# Reading a minibinder's interface with a Pseudomonas SMI1/KNR4 protein

The starting design is a 67-residue helical minibinder that rests its second and third helices against an SMI1/KNR4 family protein from Pseudomonas.

Target: MKIRMLIERGVFRFFNQQLLIQSAIMNNRDELLSKIEILQKQVRLPLFPGATPLEIERLLLISKRRLGICPPIDYLEFLKIHDGLTVEGIFFYSTTLLADAPEEKGLSFILMNVAHRELEWKSDYIFLGDDDLDVFIFNTKSLKYEVRDKQSLDNLFEDFDSFSKLLDHILQRIEDRI

Starting design: EEKKLSKEEFKKLAEKKLEELYGDSDIDEEALEKVYKLVERFGYSSYVVRTLIRVLIWLTRAAKRRR

Predicted structure:
């Protein structure tokens, strides 16, 4: 039966994808820190503390068990530096779970993705954030970070090769709204 | 113990938030039914409720645009 061959091909492609993502993480970390510094200057607000190792571990476990997904690694690196984002009606989702948390902690990645998958059924998209008009996703088919129309997800507006580039785009939106 | 929130109470909170954001309080009833089932499953903490109100508002606005 060809099922074993298909599984082995999938595992090989998955490992190659992970190696490429690991290389992007090494190049990407200093860029993310610089972007966070720029954001702090622009918004003049205390930003969210980075997610703890326990919070990241819980996110990964629950993402796998409840959603059957793996959050993109460079998005996880952002969360380790700044656990979500909530500024000027623009949101990146956080590791926050079912505990009461301050409003500045942001919206839960788990709950937003659970709700969307049960209500809209776009299994290829991992939802990372949104604003009043757009949604920010990672597309597991294209392997791109995308900005799409919130009310009609088939409309692709922008795509990016890395979370850092998506973050640059969103930081520009924040600046334009100040 | 966690305080249970009725569907009608949840709807009122969502109507208030929708009005604050967009000046409209008309919640999509189909979306409400689906989202409230998630509230019942994940619990009635203020964080879960606030998060799912945002989803309900998202679905309500999407439903209105499709008409």
């Amino acid at each position: 039966m060809k099922i074993r061959m298909l599984i082995e091909r999938g595992v090989f492609r998955f490992f190659n994808q992970q190696l490429l993502i690991q290389s992007a993480i090494m190049n990407n970390r200093d860029e993310l820190l610089s972007k966070i510094e720029i954001l702090q200057k622009q918004v003049r607000l205390p930003l969210f503390p980075g997610a703890t190792p326990l919070e990241i571990e819980r996110l990964l476990l629950i993402s796998k068990r409840r959603l059957g997904i793996c959050p993109p690694i460079d998005y996880l690196e952002f969360l380790k530096i700044h656990d979500g984002l909530t500024v000027e009606g623009i949101f990146f989702y956080s590791t926050t779970l079912l505990a009461d948390a301050p409003e500045e902690k942001g919206l839960s990645f788990i709950l937003m993705n659970v709700a969307h998958r049960e209500l809209e059924w776009k299994s290829d998209y991992i939802f990372l954030g949104d604003d009043d008009l757009d949604v920010f996703i990672f597309n597991t088919k294209s392997l791109k970070y995308e900005v799409r129309d919130k009310q009609s997800l088939d409309n692709l507006f922008e795509d990016f090769d890395s979370f850092s580039k998506l973050l640059d785009h969103i930081l520009q939106r924040i600046e334009d709204r100040i | 113990e966690e305080k249970k929130l009725s569907k009608e109470e949840f709807k009122k909170l969502a109507e208030k938030k929708l009005e604050e954001l967009y000046g409209d309080s008309d919640i999509d009833e189909e979306a409400l039914e689906k989202v409230y089932k998630l509230v019942e499953r994940f619990g009635y903490s203020s964080y879960v409720v606030r998060t799912l109100i945002r989803v309900l508002i998202w679905l309500t606005r999407a439903a209105k645009r499709r008409r």

Binder helix 2 lies along the target's L111 to L119 stretch, while helix 3 runs from the loop around target G106, past D130, to Q151. All structures here are computed, and every verdict on binding is a prediction drawn from them, not a measurement. Mutated positions belong to the binder, and the residues they contact belong to the target.

## L59->R

Problem: L59 packs against target L119 and E120. Is the L59->R variant predicted to bind worse than the starting design?

Solution: No, it is better, and becomes the running best. R59 keeps the L119 contact, which binder V35 now shares. Arginine may suit this spot because its stem can cover leucine while its tip tolerates polar surroundings.

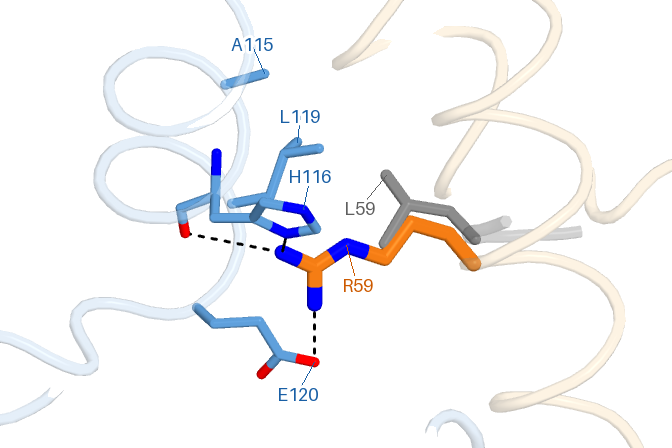
L59->R near target H116, L119 and E120, with the old side chain gray, the new one orange and target residues blue. In every panel, a dashed line is a polar contact in that particular model; the text counts only contacts that most of the models share.

## Y47->F

Problem: Y47 lies against target T96, A101 and S108 and hydrogen-bonds to the G106 and S108 backbone. What happens to binding with Y47->F?

Solution: It probably stays level, and Y47 remains. Phenylalanine loses the hydrogen bonds but keeps the packing, suggesting that the ring matters more than the hydroxyl.

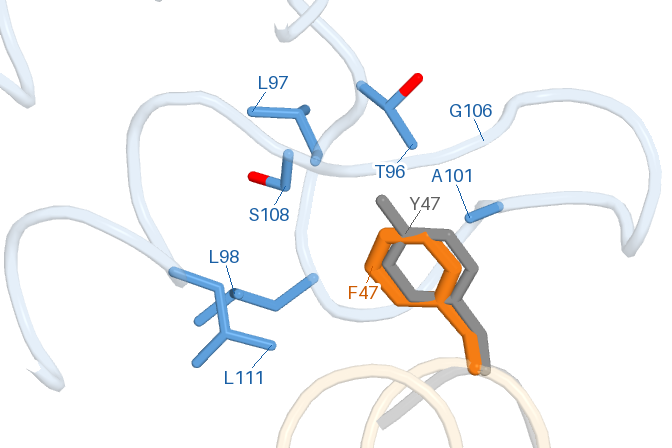
Y47->F among target T96, A101, G106 and S108.

## R54->N/R65->N

Problem: R54 packs against target F91 and L107 and forms a salt bridge with D130, close to the like-charged K150. R65 pairs with D149 and touches Q151. Does R54->N/R65->N hold on as well as the running best?

Solution: No, it is predicted to hold less well and is dropped. N54 only grazes L107, while N65 keeps Q151. Both salt bridges vanish, so the blame cannot be divided from this variant alone.

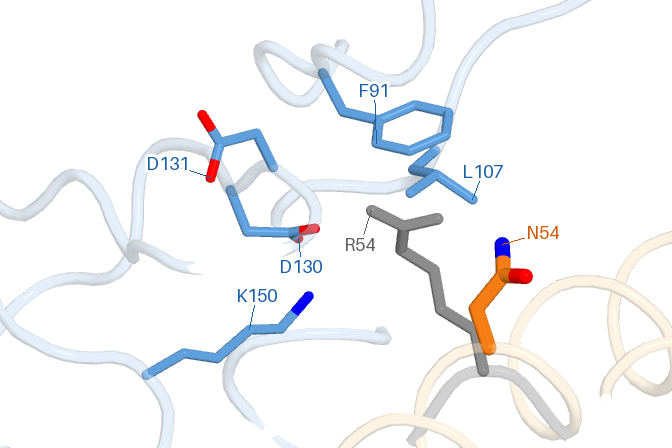
R54->N beside target F91, L107, D130 and K150.

## A62->N

Problem: A62 sits against target Q151. Is the A62->N variant expected to bind worse than the running best?

Solution: Yes, it is worse, so alanine stays. N62 still touches Q151, and the contacts offer no clear explanation. Perhaps the larger polar group fits poorly.

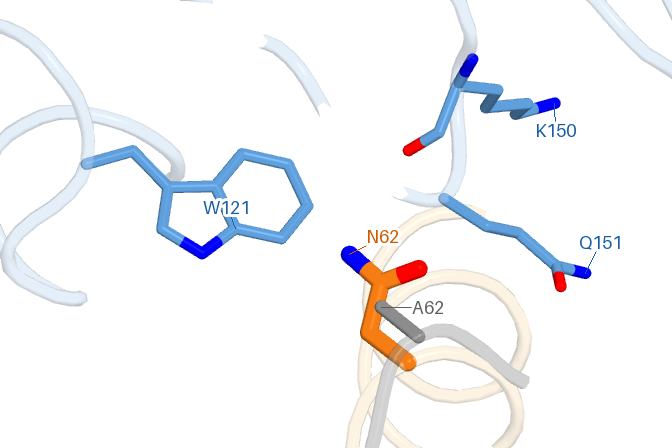
A62->N near target W121, K150 and Q151.

## R54->N/W58->I

Problem: R54 spans target F91, L107 and D130. W58 nestles among M112, H116, F127, D130, V135 and K150, hydrogen-bonding to the K150 backbone. What happens to binding with R54->N/W58->I?

Solution: It probably deteriorates sharply, and the pair is discarded. N54 touches L107 and hydrogen-bonds to D130 but loses F91. I58 reaches only H116, W121 and K150, without the backbone bond. Losing the broad indole ring is a plausible cost, though it is not isolated here.

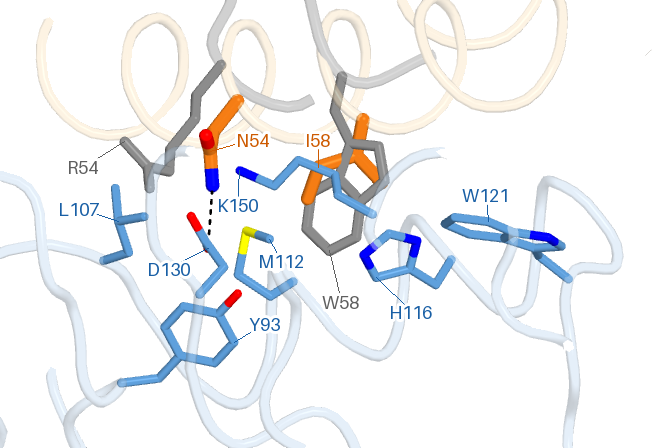
R54->N/W58->I among target L107, M112, H116, W121, D130 and K150.

## R54->M/R59->I

Problem: R54 has its salt bridge to target D130, and R59 leans on L119. Does R54->M/R59->I hold on as well as before?

Solution: No, predicted binding is far weaker, and both arginines stay. The model cannot place this variant reliably, so contacts explain nothing. Methionine cannot pair with D130 as arginine does, but either mutation could be responsible.

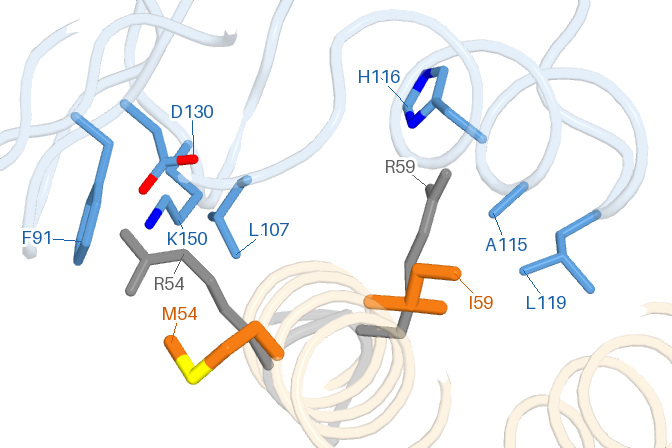
R54->M/R59->I with target F91, L107, L119 and D130.

## T51->N

Problem: T51 touches target L107 and L111. Is the T51->N variant predicted to bind worse than the running best?

Solution: No, it is better and is carried forward. N51 keeps both leucines and adds a hydrogen bond to the S108 backbone. Its amide apparently reaches a partner that threonine misses.

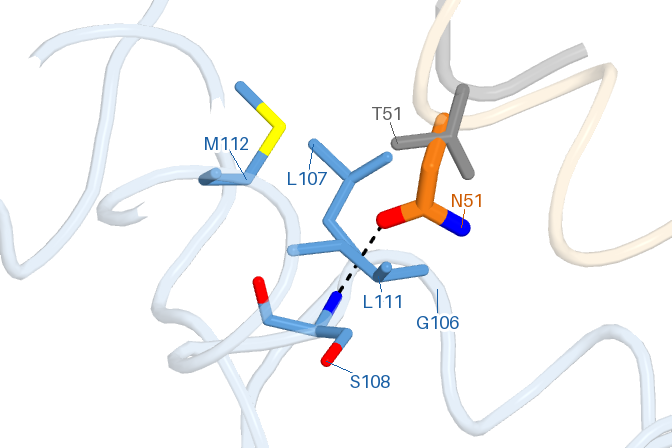
T51->N beside target L107, S108 and L111.

## R50->F/R54->H

Problem: R50 now hydrogen-bonds to the target G106 backbone, and R54 still meets F91, L107 and D130 near K150. What happens to binding with R50->F/R54->H?

Solution: It probably improves, and both mutations join the running best. F50 packs against E103, G106 and L107. H54 keeps F91 and L107, adds M112 and hydrogen-bonds to D130. A largely neutral ring may preserve packing and polar contact while easing repulsion from K150, although this variant cannot apportion the credit.

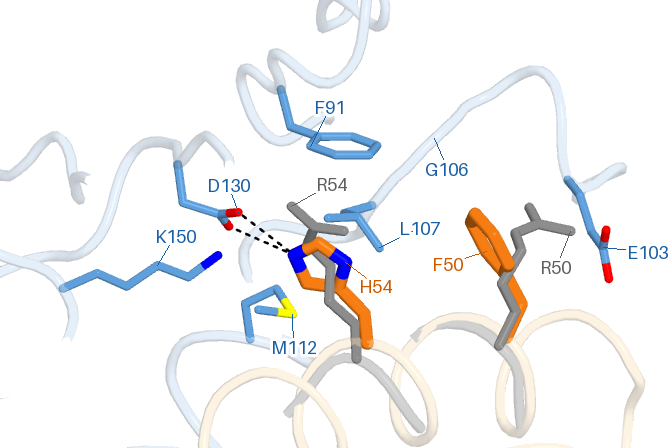
R50->F/R54->H among target F91, E103, G106, L107, M112, D130 and K150.

## V48->T

Problem: V48 rests on target L98. Does the V48->T variant hold on as well as before?

Solution: Yes, about as well in the model, and valine stays. T48 gives up L98 and just brushes L111, so that contact seems to contribute little.

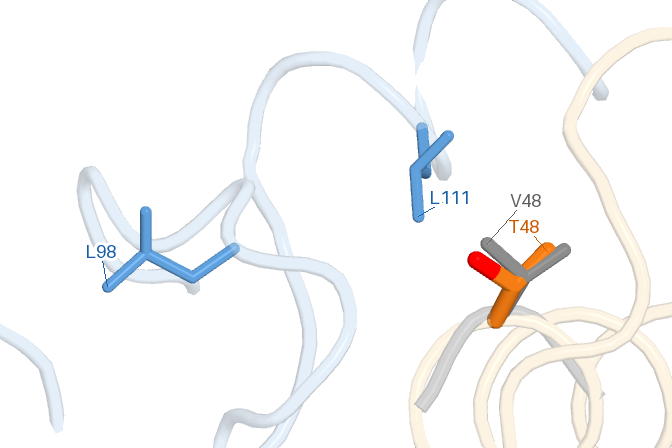
V48->T near target L98 and L111.

## V48->T/F50->R

Problem: V48 touches target L98, and F50 covers E103, G106 and L107. Is V48->T/F50->R expected to bind worse than the running best?

Solution: No, it is equivalent and is not adopted. T48 again skims L111, and R50 regains the G106 backbone bond. Since V48->T alone is neutral, either residue seems acceptable at 50, pointing to H54 as the likelier source of the earlier gain.

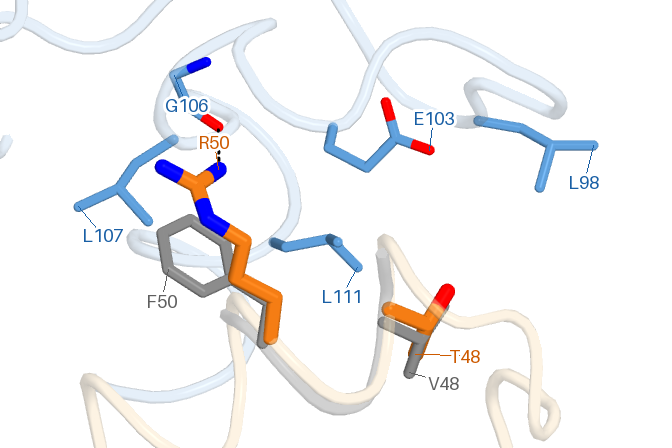
V48->T/F50->R with target L98, E103, G106, L107 and L111.

## R65->N

Problem: In the running best, R65 simply packs against target Q151. What happens to binding with R65->N?

Solution: It probably stays level, so R65 remains. N65 keeps the contact. This suggests R54->N caused the loss with R54->N/R65->N, although R65 had a salt bridge in that earlier background.

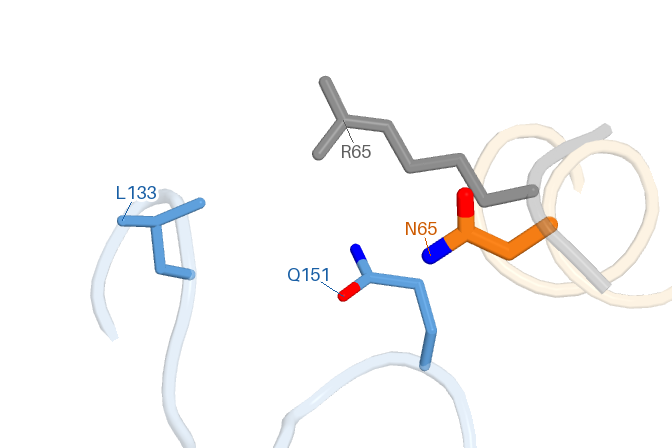
R65->N near target L133 and Q151.

## V35->Q/R65->Y

Problem: V35 touches target L119, and R65 touches Q151. Does V35->Q/R65->Y hold on as well as before?

Solution: No, it is predicted to hold far less well and is set aside. Y65 keeps Q151, but Q35 leaves L119 and hardly reaches A115. The binder shifts, breaking the salt bridge from its R41 to target E118 and the contact from its A62 to Q151. A polar residue at 35 or a bulky ring at 65 could be the cause.

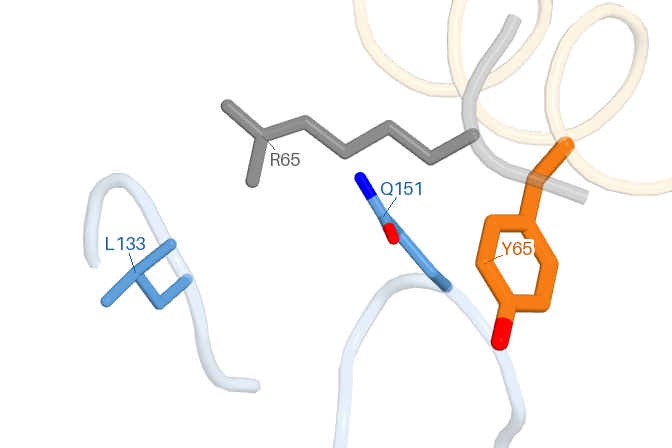
R65->Y near target L133 and Q151.

## R65->L

Problem: R65 lies against target Q151. Is the R65->L variant predicted to bind worse than the running best?

Solution: No, it is equivalent, and arginine stays. Leucine also packs on Q151, so charge appears unnecessary here.

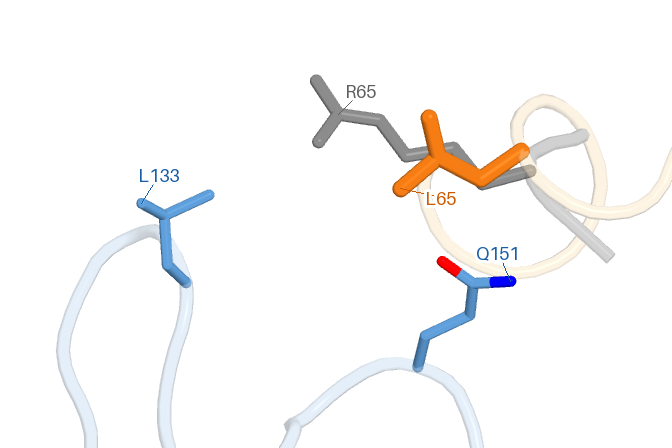
R65->L near target L133 and Q151.

## S46->H

Problem: S46 has no consistent contact with the target. What happens to binding with S46->H?

Solution: It probably stays level, and serine is retained. H46 touches and hydrogen-bonds to E103, but a bond at the interface's edge may barely repay the water it displaces.

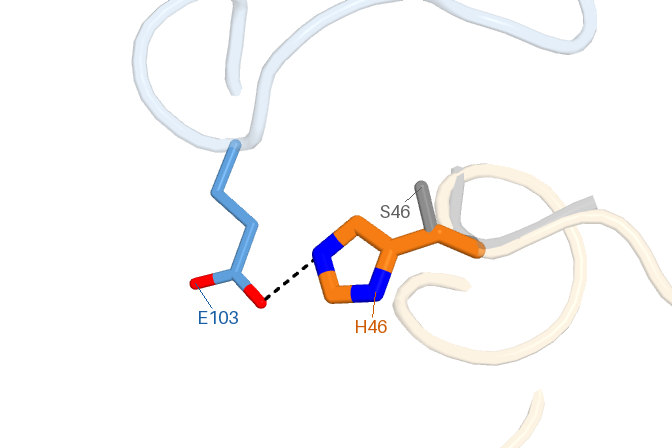
S46->H beside target E103.

## R61->G/A62->G

Problem: R61 grazes target D132, and A62 meets Q151. Does R61->G/A62->G hold on as well as before?

Solution: Yes, just as well by prediction, and the running best stands. Neither glycine keeps a contact, and binder R65 loses Q151, while binder R67 gains a salt bridge with target D134. The lost contacts may be minor, or offset by that pairing.

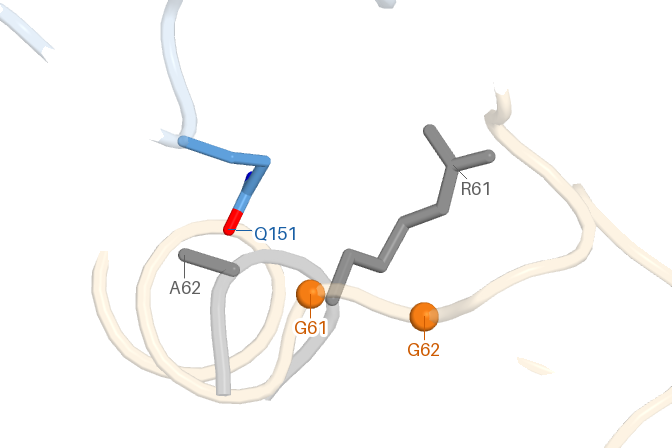
R61->G/A62->G near target Q151, with the old binder laid onto the new pose.

## F42->W

Problem: F42 packs against target L98, L111 and V114. Is the F42->W variant expected to bind worse than the running best?

Solution: No, it is equivalent, so phenylalanine stays. W42 trades L98 for A115, and this hydrophobic patch seems to accept either ring.

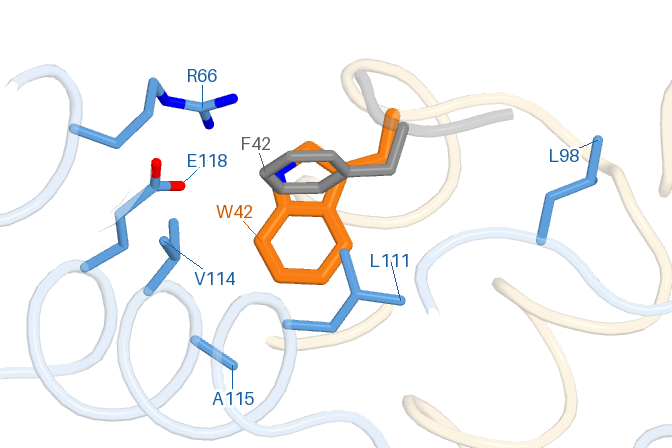
F42->W among target L98, L111, V114 and A115.

## K34->D

Problem: K34 lies against target L119. What happens to binding with K34->D?

Solution: It probably stays level, and lysine remains. The shorter aspartate scarcely reaches L119, suggesting that neither this contact nor the charge matters much.

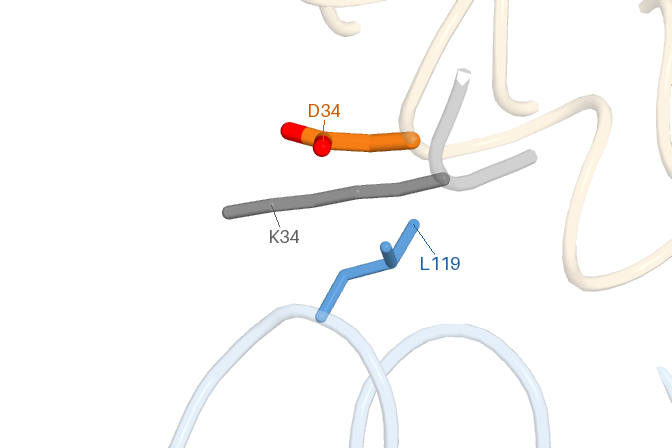
K34->D beside target L119.

## The resulting design

The overall best carries R50->F/T51->N/R54->H/L59->R. It has a confidently modelled interface and is predicted to bind far better than the start.

Final design: EEKKLSKEEFKKLAEKKLEELYGDSDIDEEALEKVYKLVERFGYSSYVVFNLIHVLIWRTRAAKRRR

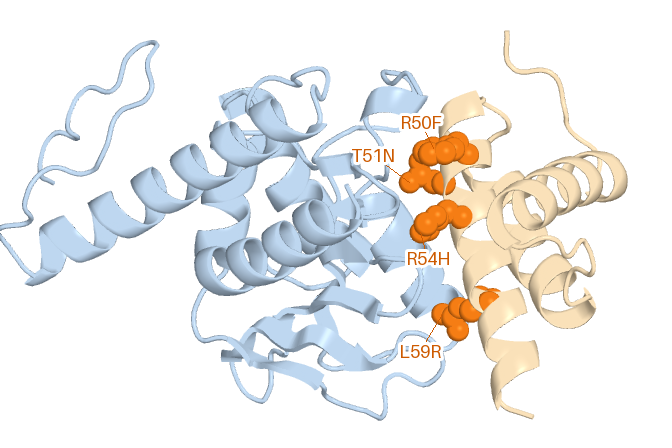
The whole final complex, with the target pale blue, the binder pale orange and side chains that differ from the start as orange spheres.

## What this target wants

The predictions favor an interface centred on binder helix 3. They favor asparagine at 51 to reach the target's S108 backbone, and histidine at 54 to pack on F91 while bonding to D130. Tryptophan at 58 appears to anchor the M112 to K150 region, and arginine suits 59, where it covers L119 and, in the final model, hydrogen-bonds to H116. Aromatic rings fit at 42 and 47, and 62 is best kept small.

Binder positions 34, 46, 48, 50 and 61 tolerate the changes tried, and 65 accepts asparagine or leucine. The predictions argue against asparagine at 62, against asparagine or methionine at 54 in the pairs tested, including those with isoleucine at 58 or 59, and against combining glutamine at 35 with tyrosine at 65.